The starting design is an antibody Fv directed at a Nudix hydrolase domain from Desulfoluna.

Target sequence: MIISLNIAKAVITDGQNILMLMKEYDNGHTLYTLPGGRQKAGETLEEAVVREVHEEVAATVNVLGLLGVYEHSHPARKDPEITQHHVEFAFLCELNEPYDPVMGHTPDPHQVSVEWVSRQSLQKLTLHPEELEGFLKAFKLPDPPVYLGHIS

Starting design: VH: EVQLVESGGGLVQPGGSLRLSCAASGFTFRRYAMHWVRQAPGKGLEWVARIYPQSGKTRYADSVKGRFTISADTSKNTAYLQMNSLRAEDTAVYYCARTDKRLGILYRILDYWGQGTLVTVSS VL: DIQMTQSPSSLSASVGDRVTITCRASQDISDKGIIYLAWYQQKPGKAPKLLIYWADNLQSGVPSRFSGSGSGTDFTLTISSLQPEDFATYYCQQGKGAIWTFGQGTKVEIK

Backbone model:
Amino acid sequence: MIISLNIAKAVITDGQNILMLMKEYDNGHTLYTLPGGRQKAGETLEEAVVREVHEEVAATVNVLGLLGVYEHSHPARKDPEITQHHVEFAFLCELNEPYDPVMGHTPDPHQVSVEWVSRQSLQKLTLHPEELEGFLKAFKLPDPPVYLGHIS
Amino acid sequence: EVQLVESGGGLVQPGGSLRLSCAASGFTFRRYAMHWVRQAPGKGLEWVARIYPQSGKTRYADSVKGRFTISADTSKNTAYLQMNSLRAEDTAVYYCARTDKRLGILYRILDYWGQGTLVTVSS
Amino acid sequence: DIQMTQSPSSLSASVGDRVTITCRASQDISDKGIIYLAWYQQKPGKAPKLLIYWADNLQSGVPSRFSGSGSGTDFTLTISSLQPEDFATYYCQQGKGAIWTFGQGTKVEIK
Repeated sequence: MIISLNIAKAVITDGQNILMLMKEYDNGHTLYTLPGGRQKAGETLEEAVVREVHEEVAATVNVLGLLGVYEHSHPARKDPEITQHHVEFAFLCELNEPYDPVMGHTPDPHQVSVEWVSRQSLQKLTLHPEELEGFLKAFKLPDPPVYLGHIS
Repeated sequence: EVQLVESGGGLVQPGGSLRLSCAASGFTFRRYAMHWVRQAPGKGLEWVARIYPQSGKTRYADSVKGRFTISADTSKNTAYLQMNSLRAEDTAVYYCARTDKRLGILYRILDYWGQGTLVTVSS
Repeated sequence: DIQMTQSPSSLSASVGDRVTITCRASQDISDKGIIYLAWYQQKPGKAPKLLIYWADNLQSGVPSRFSGSGSGTDFTLTISSLQPEDFATYYCQQGKGAIWTFGQGTKVEIK
């Protein structure tokens, strides 16, 4: 059985750095991921990304636009006979005020810190997904915009 | 200037308890993993425990797991080591140390160390 | 657990000598091209001091006579011309695993 989920992810940058979650697993393996999570019923994707950023990294952002969409599937953690198909929407976001990295109230289970990571040093990190390296080094907002938001 | 100052060492009987403190200054404490490393008299260095202060996530050496608890209070910029069920082989100088991290990258090394505090476990 | 074995356990040398100390890891300690090996110097009654990180990078403030090398599981600390202040015990450390481990130490003594 396949369940499709929309995931909103935030690319938060000061031009030279990307804000990322650092995660550590039981074997000591460290991964870096973008803040974000599932779209809830009744939310737009923009609302989901703003909420997830606040929950995970205690920051308030404005959404500037959609940078890209990617998909992946994996077995559900609680029921391996269910395949979860994630459609992930990466939004460019800007901070509303000066920000010193800090964990939010509802961190990801394996999250150990929030870090500004240099865009020039991404190849030194294990990113999840690993395709983020090329994406984060070279992203650009589309012109004209491709995400039109909620349309009644 | 980064400084780490250990305290709380002393003489304790086997089976007893002791709490060590590591007061940190000169850096943003919540952003750096903190460690305890010990050295028995005339012996080498032994890694004991690590904590990420903000998340509270911990890791222990097998030799101390279940007996020692590392903790941190970010409001006081202080890491702690609660040592219970102490044994003669726990006799050591206990150092606190910080993980080196630059531009979000863990170097997985200990760049600053305190001067240590002596714990003696004897009858 | 990743075990670190140093050789020799001790050595005697004169000022001006070239000194080499080796460290062997029980398994590969690299990831993404980074080798998680450090070298520390410890003088009696003092805390350890970081000398080398990532196998061959000199820590700021450490004299250039110190150098590190190696790959895979075999690593070397070299002191090109031993000075009086270099008589100390040296430790390697791996940071790849879930727990971190040190070598048993190499004591460098005056001949």

Residues are numbered sequentially along each chain, not by an antibody scheme. Binder residues carry the prefix VH or VL, and all others are the target's. The structures and binding effects described here are computed predictions, not measurements.

VH makes most of the contacts. In CDR-H1, VH R30 and VH R31 form salt bridges with D100. CDR-H2 packs against M103 and V112, while VH R50, VH Y52 and VH R59 converge on E24. CDR-H3 reaches M22, T30, Y32 and E115, and VL A98 rests on N27. Each candidate is compared with the baseline, the best design so far.

## Candidate 1

The replacements are S to H at VH position 55 and K to L at VL position 32. The predicted effect is strongly negative, and no reliable pose emerges. In the baseline, VH S55 sits against M103 and V112, where a ring may not fit, while VL K32 only grazes Q123, L125 and T126.

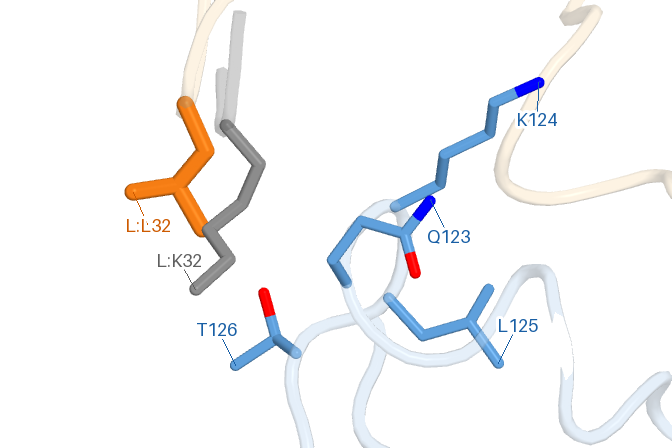
K to L at VL position 32, overlaid on the earlier pose near Q123, K124, L125 and T126, with the old side chain gray, the new one orange and target residues blue. Throughout, dashed lines are the polar contacts of just the one model drawn; the text counts only contacts that most of the models share.

## Candidate 2

L to F at VH position 106, with G to E at VL position 97, is predicted to be tolerated. The phenylalanine keeps the leucine's packing on M22 and also reaches E115, while the glutamate only brushes N27 and G28. The baseline stays.

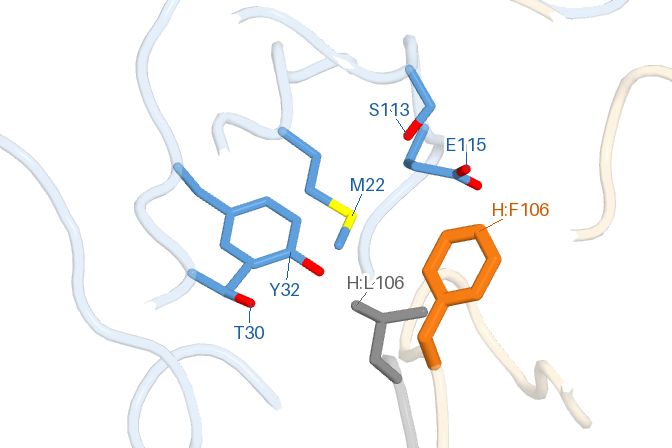
L to F at VH position 106, with M22, Y32 and E115.

## Candidate 3

This candidate has K to R at VH position 101 and I to V at VL position 34. The predicted effect is neutral, so neither is kept. Arginine preserves the positive charge and the salt bridge to E115, and valine settles against K124, which isoleucine hardly reached.

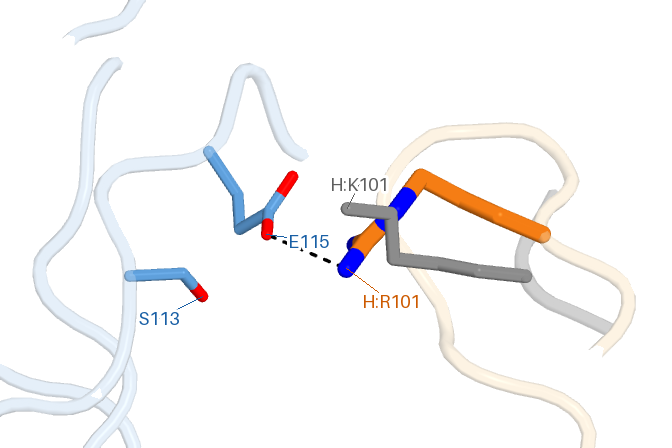
K to R at VH position 101, with S113 and E115.

## Candidate 4

Y to R at VH position 52, with R to S at VH position 108, is predicted to be severely damaging. The complex cannot be placed with confidence. VH Y52 hydrogen-bonds to E24 and packs on E24 and V112, a fit that a flexible arginine may not reproduce. Serine is probably too short for the hydrogen bond from VH R108 to T30.

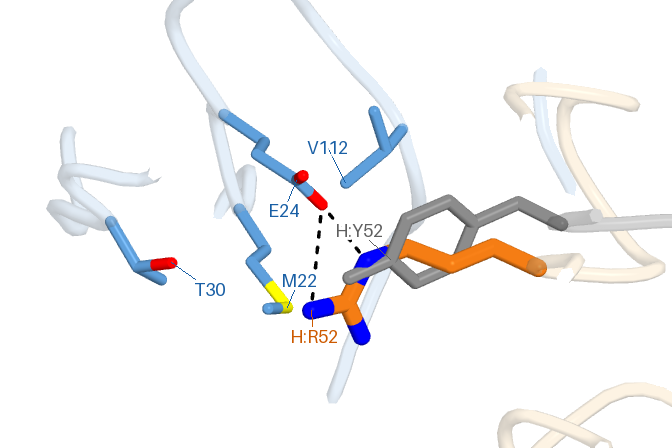
Y to R at VH position 52, with M22, E24 and V112.

## Candidate 5

Pairing R to K at VH position 50 with K to R at VH position 101 is predicted to be advantageous, and this becomes the baseline. The two positions keep their salt bridges, to E24 and E115 respectively. Nearby, VH Q54 and VH S55 gain hydrogen bonds to the backbone of V114 and V112, and VH R59 adds a salt bridge to D26. Candidate 3 gained the same backbone bonds without improving, so they alone seem not to explain the result.

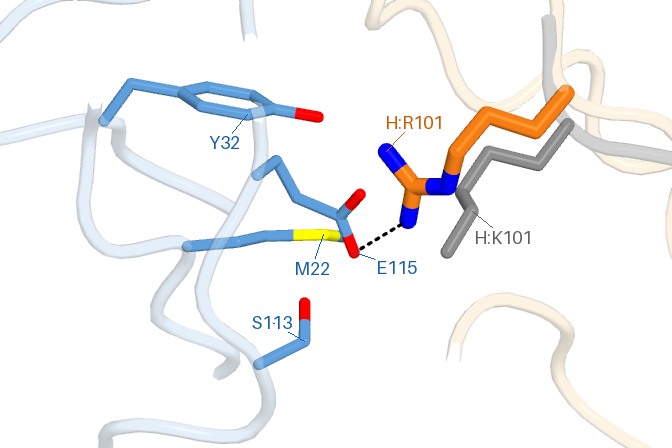
K to R at VH position 101, with M22, S113 and E115.

## Candidate 6

With R to S at VH position 30 and G to R at VH position 104, the predicted effect is strongly negative. Serine gives up the salt bridge to D100 and the hydrogen bonds to the backbone of D100 and P101. The new arginine reaches N17, W116 and V117, but VH L103 loses its backbone bond with S118, suggesting that the added bulk displaces the loop.

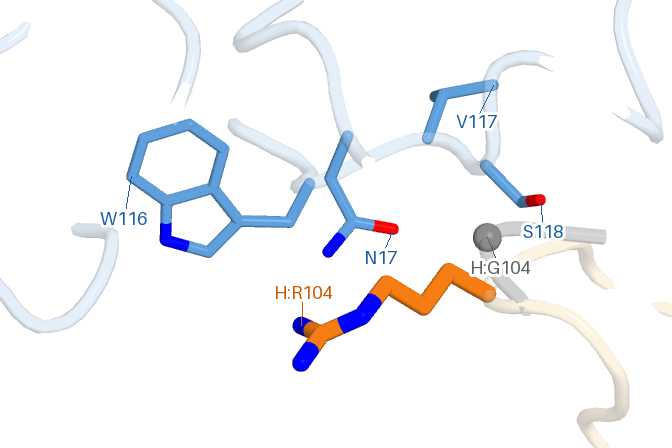
G to R at VH position 104, with N17, W116 and V117.

## Candidate 7

R to E at VH position 31 and G to F at VH position 104 are together predicted to be highly damaging. No dependable pose is found. Glutamate puts a negative charge where arginine paired with D100, which probably repels it, and phenylalanine may crowd a spot where glycine skimmed Y32, W116 and V117.

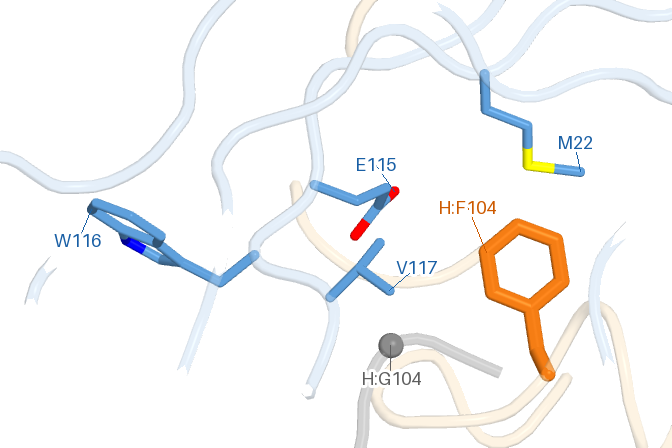
G to F at VH position 104, overlaid on the earlier pose near E115, W116 and V117.

## Candidate 8

In VL, W to F at position 54 joins K to M at position 96, and the predicted effect is negative. Phenylalanine loses the tryptophan's faint touch on K124, while methionine grazes G28 as lysine did. Such marginal contacts do not explain the decline.

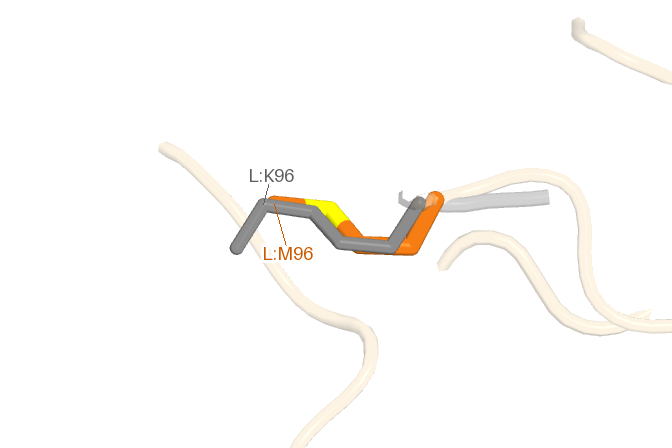
K to M at VL position 96, with no target residue close enough to draw.

## Candidate 9

The replacements are R to H at VH positions 59 and 101. The predicted effect is positive, and both enter the baseline. VH H59 trades salt bridges with E24 and D26 for a hydrogen bond to E24 and packing on D26, which now pairs with VH K57. VH H101 exchanges its salt bridge to E115 for a hydrogen bond and packs on M22, as VH Y52 now does too. Compact polar rings may fit here better than long charged chains, though the two contributions cannot be separated.

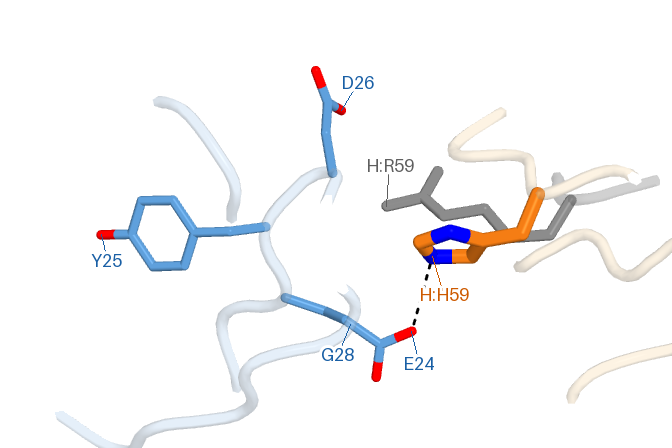
R to H at VH position 59, with E24, Y25 and D26.

## Candidate 10

For H to A at VH position 101 plus R to S at VH position 108, the predicted effect is strongly negative. The pose becomes uncertain. Alanine cannot hydrogen-bond to E115 through its side chain and offers M22 little surface, and serine again removes the arginine that bonded to T30.

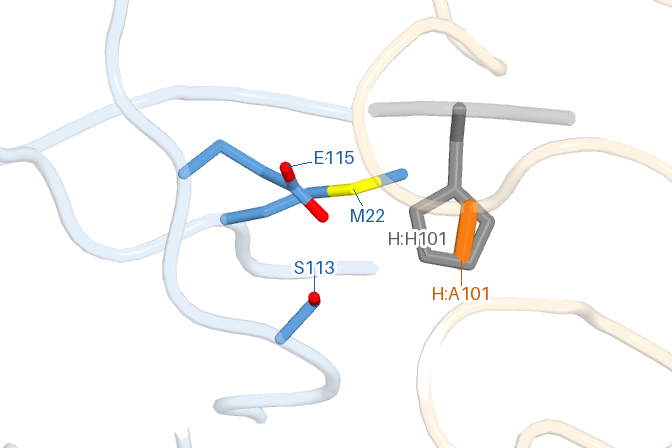
H to A at VH position 101, overlaid on the earlier pose near M22, S113 and E115.

## Candidate 11

R to N at VH position 31, with Y to F at VH position 52, is predicted to be very damaging. The neutral asparagine loses the salt bridges to D100 and E115. Phenylalanine still packs on M22, E24 and V112, but lacks the hydroxyl that bonded to E24.

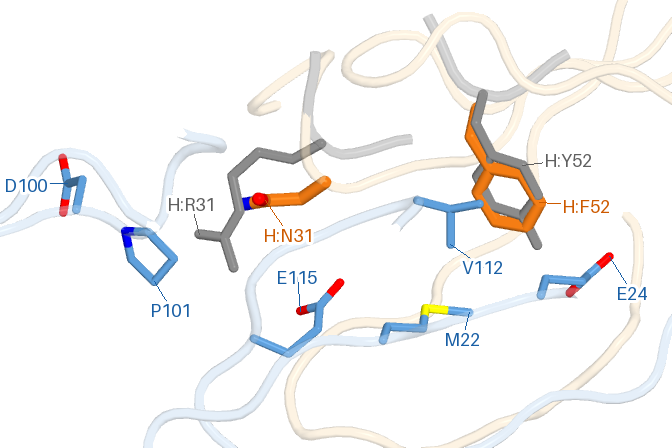
Y to F at VH position 52 and R to N at VH position 31, with E24, D100, V112 and E115.

## Candidate 12

Here VH carries Y to K at position 52 and L to V at position 103. The predicted effect is sharply negative, with no trustworthy pose. Lysine could pair with E24 but lacks the flat ring that covers M22 and V112. VH L103 bonds to E115 through its backbone, which a β-branched valine might reposition.

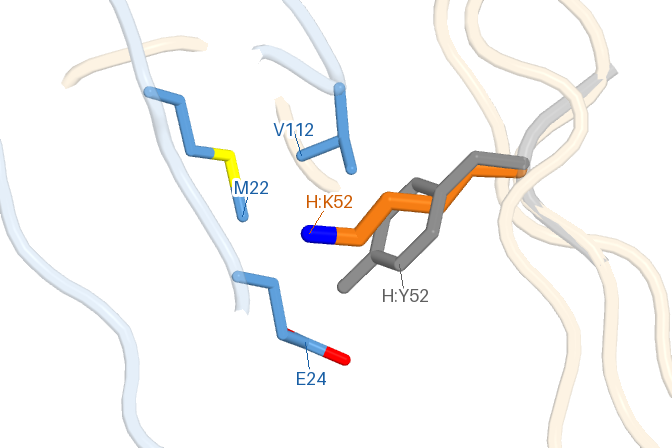
Y to K at VH position 52, overlaid on the earlier pose near M22, E24 and V112.

## Candidate 13

Combining Q to F at VH position 54 with K to E at VL position 32 is predicted to be severely damaging. The binding geometry is left unresolved. Phenylalanine cannot supply the glutamine's hydrogen bond to the M103 backbone, and glutamate reverses the charge of a residue that packs on K124 and L125. Either could be responsible.

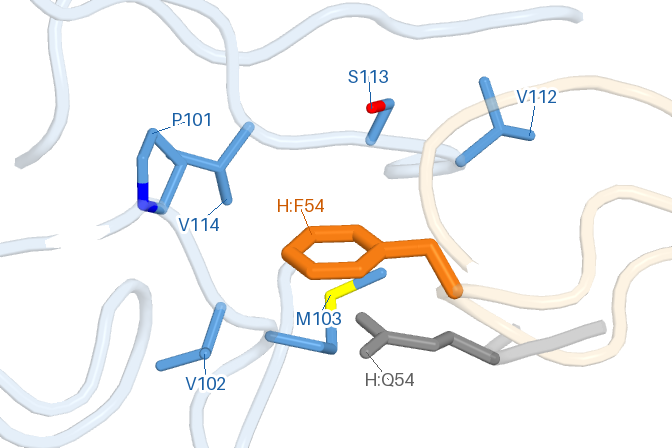
Q to F at VH position 54, with V102, M103 and V112.

## Candidate 14

Y to S at VH position 52 comes with D to L at VL position 31, and the predicted effect is strongly negative. No convincing pose forms. Serine has a hydroxyl but probably cannot reach E24 or fill the space beside M22 and V112. VL D31 only skims T126, making the tyrosine the likelier loss.

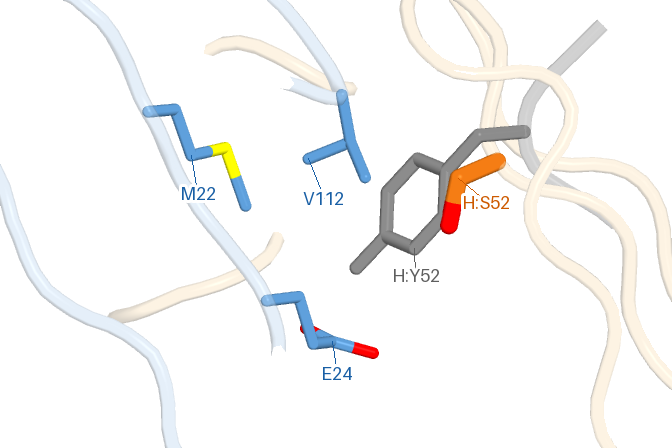
Y to S at VH position 52, overlaid on the earlier pose near M22, E24 and V112.

## Candidate 15

H to R at VH position 59, alongside R to T at VH position 102, is predicted to be damaging. The restored arginine regains salt bridges to E24 and D26, but VH K57 loses its own to D26. Position 102 hardly contacts the target with either side chain, yet E115 loses its links to VH R31 and the VH L103 backbone.

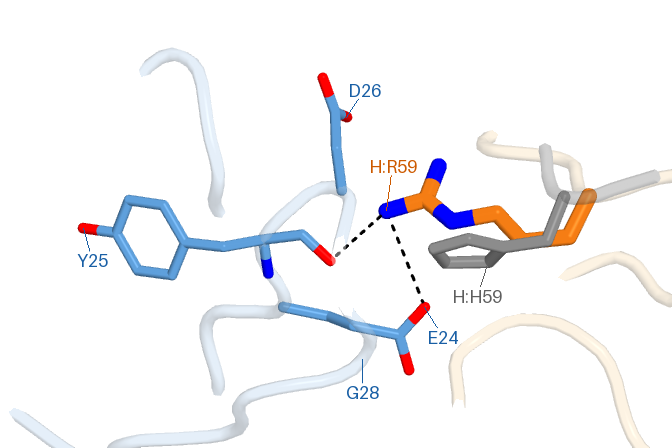
H to R at VH position 59, with E24, Y25 and D26.

## Candidate 16

With Y to F at VH position 52 and L to I at VH position 103, the predicted effect is negative. The ring again keeps its packing but loses the hydrogen bond to E24. Isoleucine lies loosely along N17 and E115 to S118, without the backbone bond to E115.

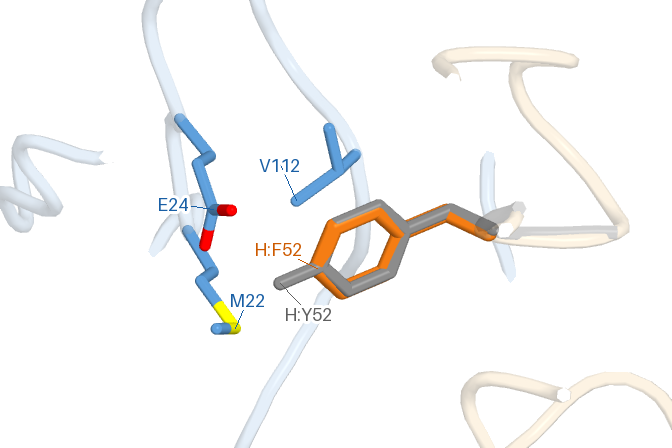
Y to F at VH position 52, with M22, E24 and V112.

## Candidate 17

S to D at VH position 55 and R to T at VH position 102 are jointly predicted to be highly damaging. The pose shifts: aspartate leaves M103 and V112, perhaps because a charge suits that nonpolar surface poorly, and threonine ends up grazing L92. VH R31 and VH L103 lose their bonds to E115, and VH R108 its bond to T30.

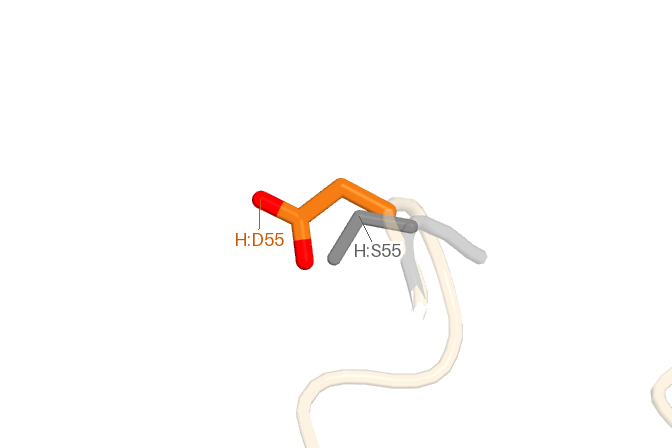
S to D at VH position 55, with the old binder overlaid on the new pose and no target residue close enough to draw.

## The resulting design

Candidate 9 is the best overall, predicted to bind far better than the start, with a confidently modelled interface. It carries R to K at position 50, R to H at position 59 and K to H at position 101, all in VH.

Final design: VH: EVQLVESGGGLVQPGGSLRLSCAASGFTFRRYAMHWVRQAPGKGLEWVAKIYPQSGKTHYADSVKGRFTISADTSKNTAYLQMNSLRAEDTAVYYCARTDHRLGILYRILDYWGQGTLVTVSS VL: DIQMTQSPSSLSASVGDRVTITCRASQDISDKGIIYLAWYQQKPGKAPKLLIYWADNLQSGVPSRFSGSGSGTDFTLTISSLQPEDFATYYCQQGKGAIWTFGQGTKVEIK

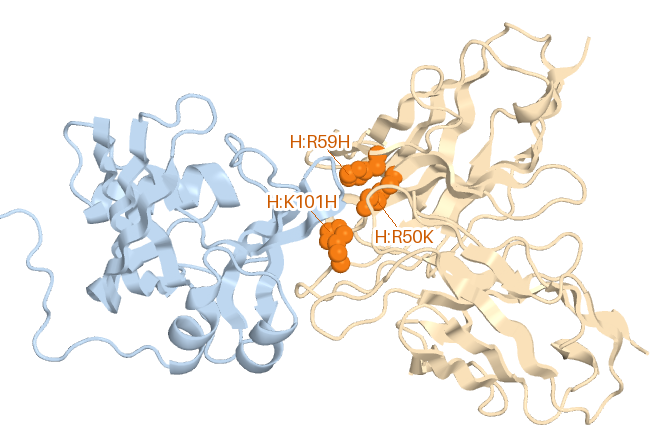
The whole final complex, with the target pale blue, the binder pale orange and the side chains that differ from the start as orange spheres.

## What the target wants

Because replacements come in pairs, preferences at single positions are inferences. The predictions favor a binder that meets the acidic residues E24, D26, D100 and E115 with positive charges and hydrogen-bonding groups while covering M22, M103 and V112.

That means arginines at VH 30 and 31 for D100, lysines at VH 50 and 57 for E24 and D26, and histidines at VH 59 and 101, where more salt bridges are not necessarily better. VH 52 favors tyrosine, which supplies both a ring for packing and a hydroxyl for E24. Glutamine at VH 54 and arginine at VH 108 provide hydrogen bonds to the M103 backbone and T30. VL contributes lighter packing on N27, K124 and L125.

The predictions argue against removing the CDR-H1 charges, putting bulk or negative charge at VH 55, enlarging VH G104, or placing β-branched residues at VH 102 and 103.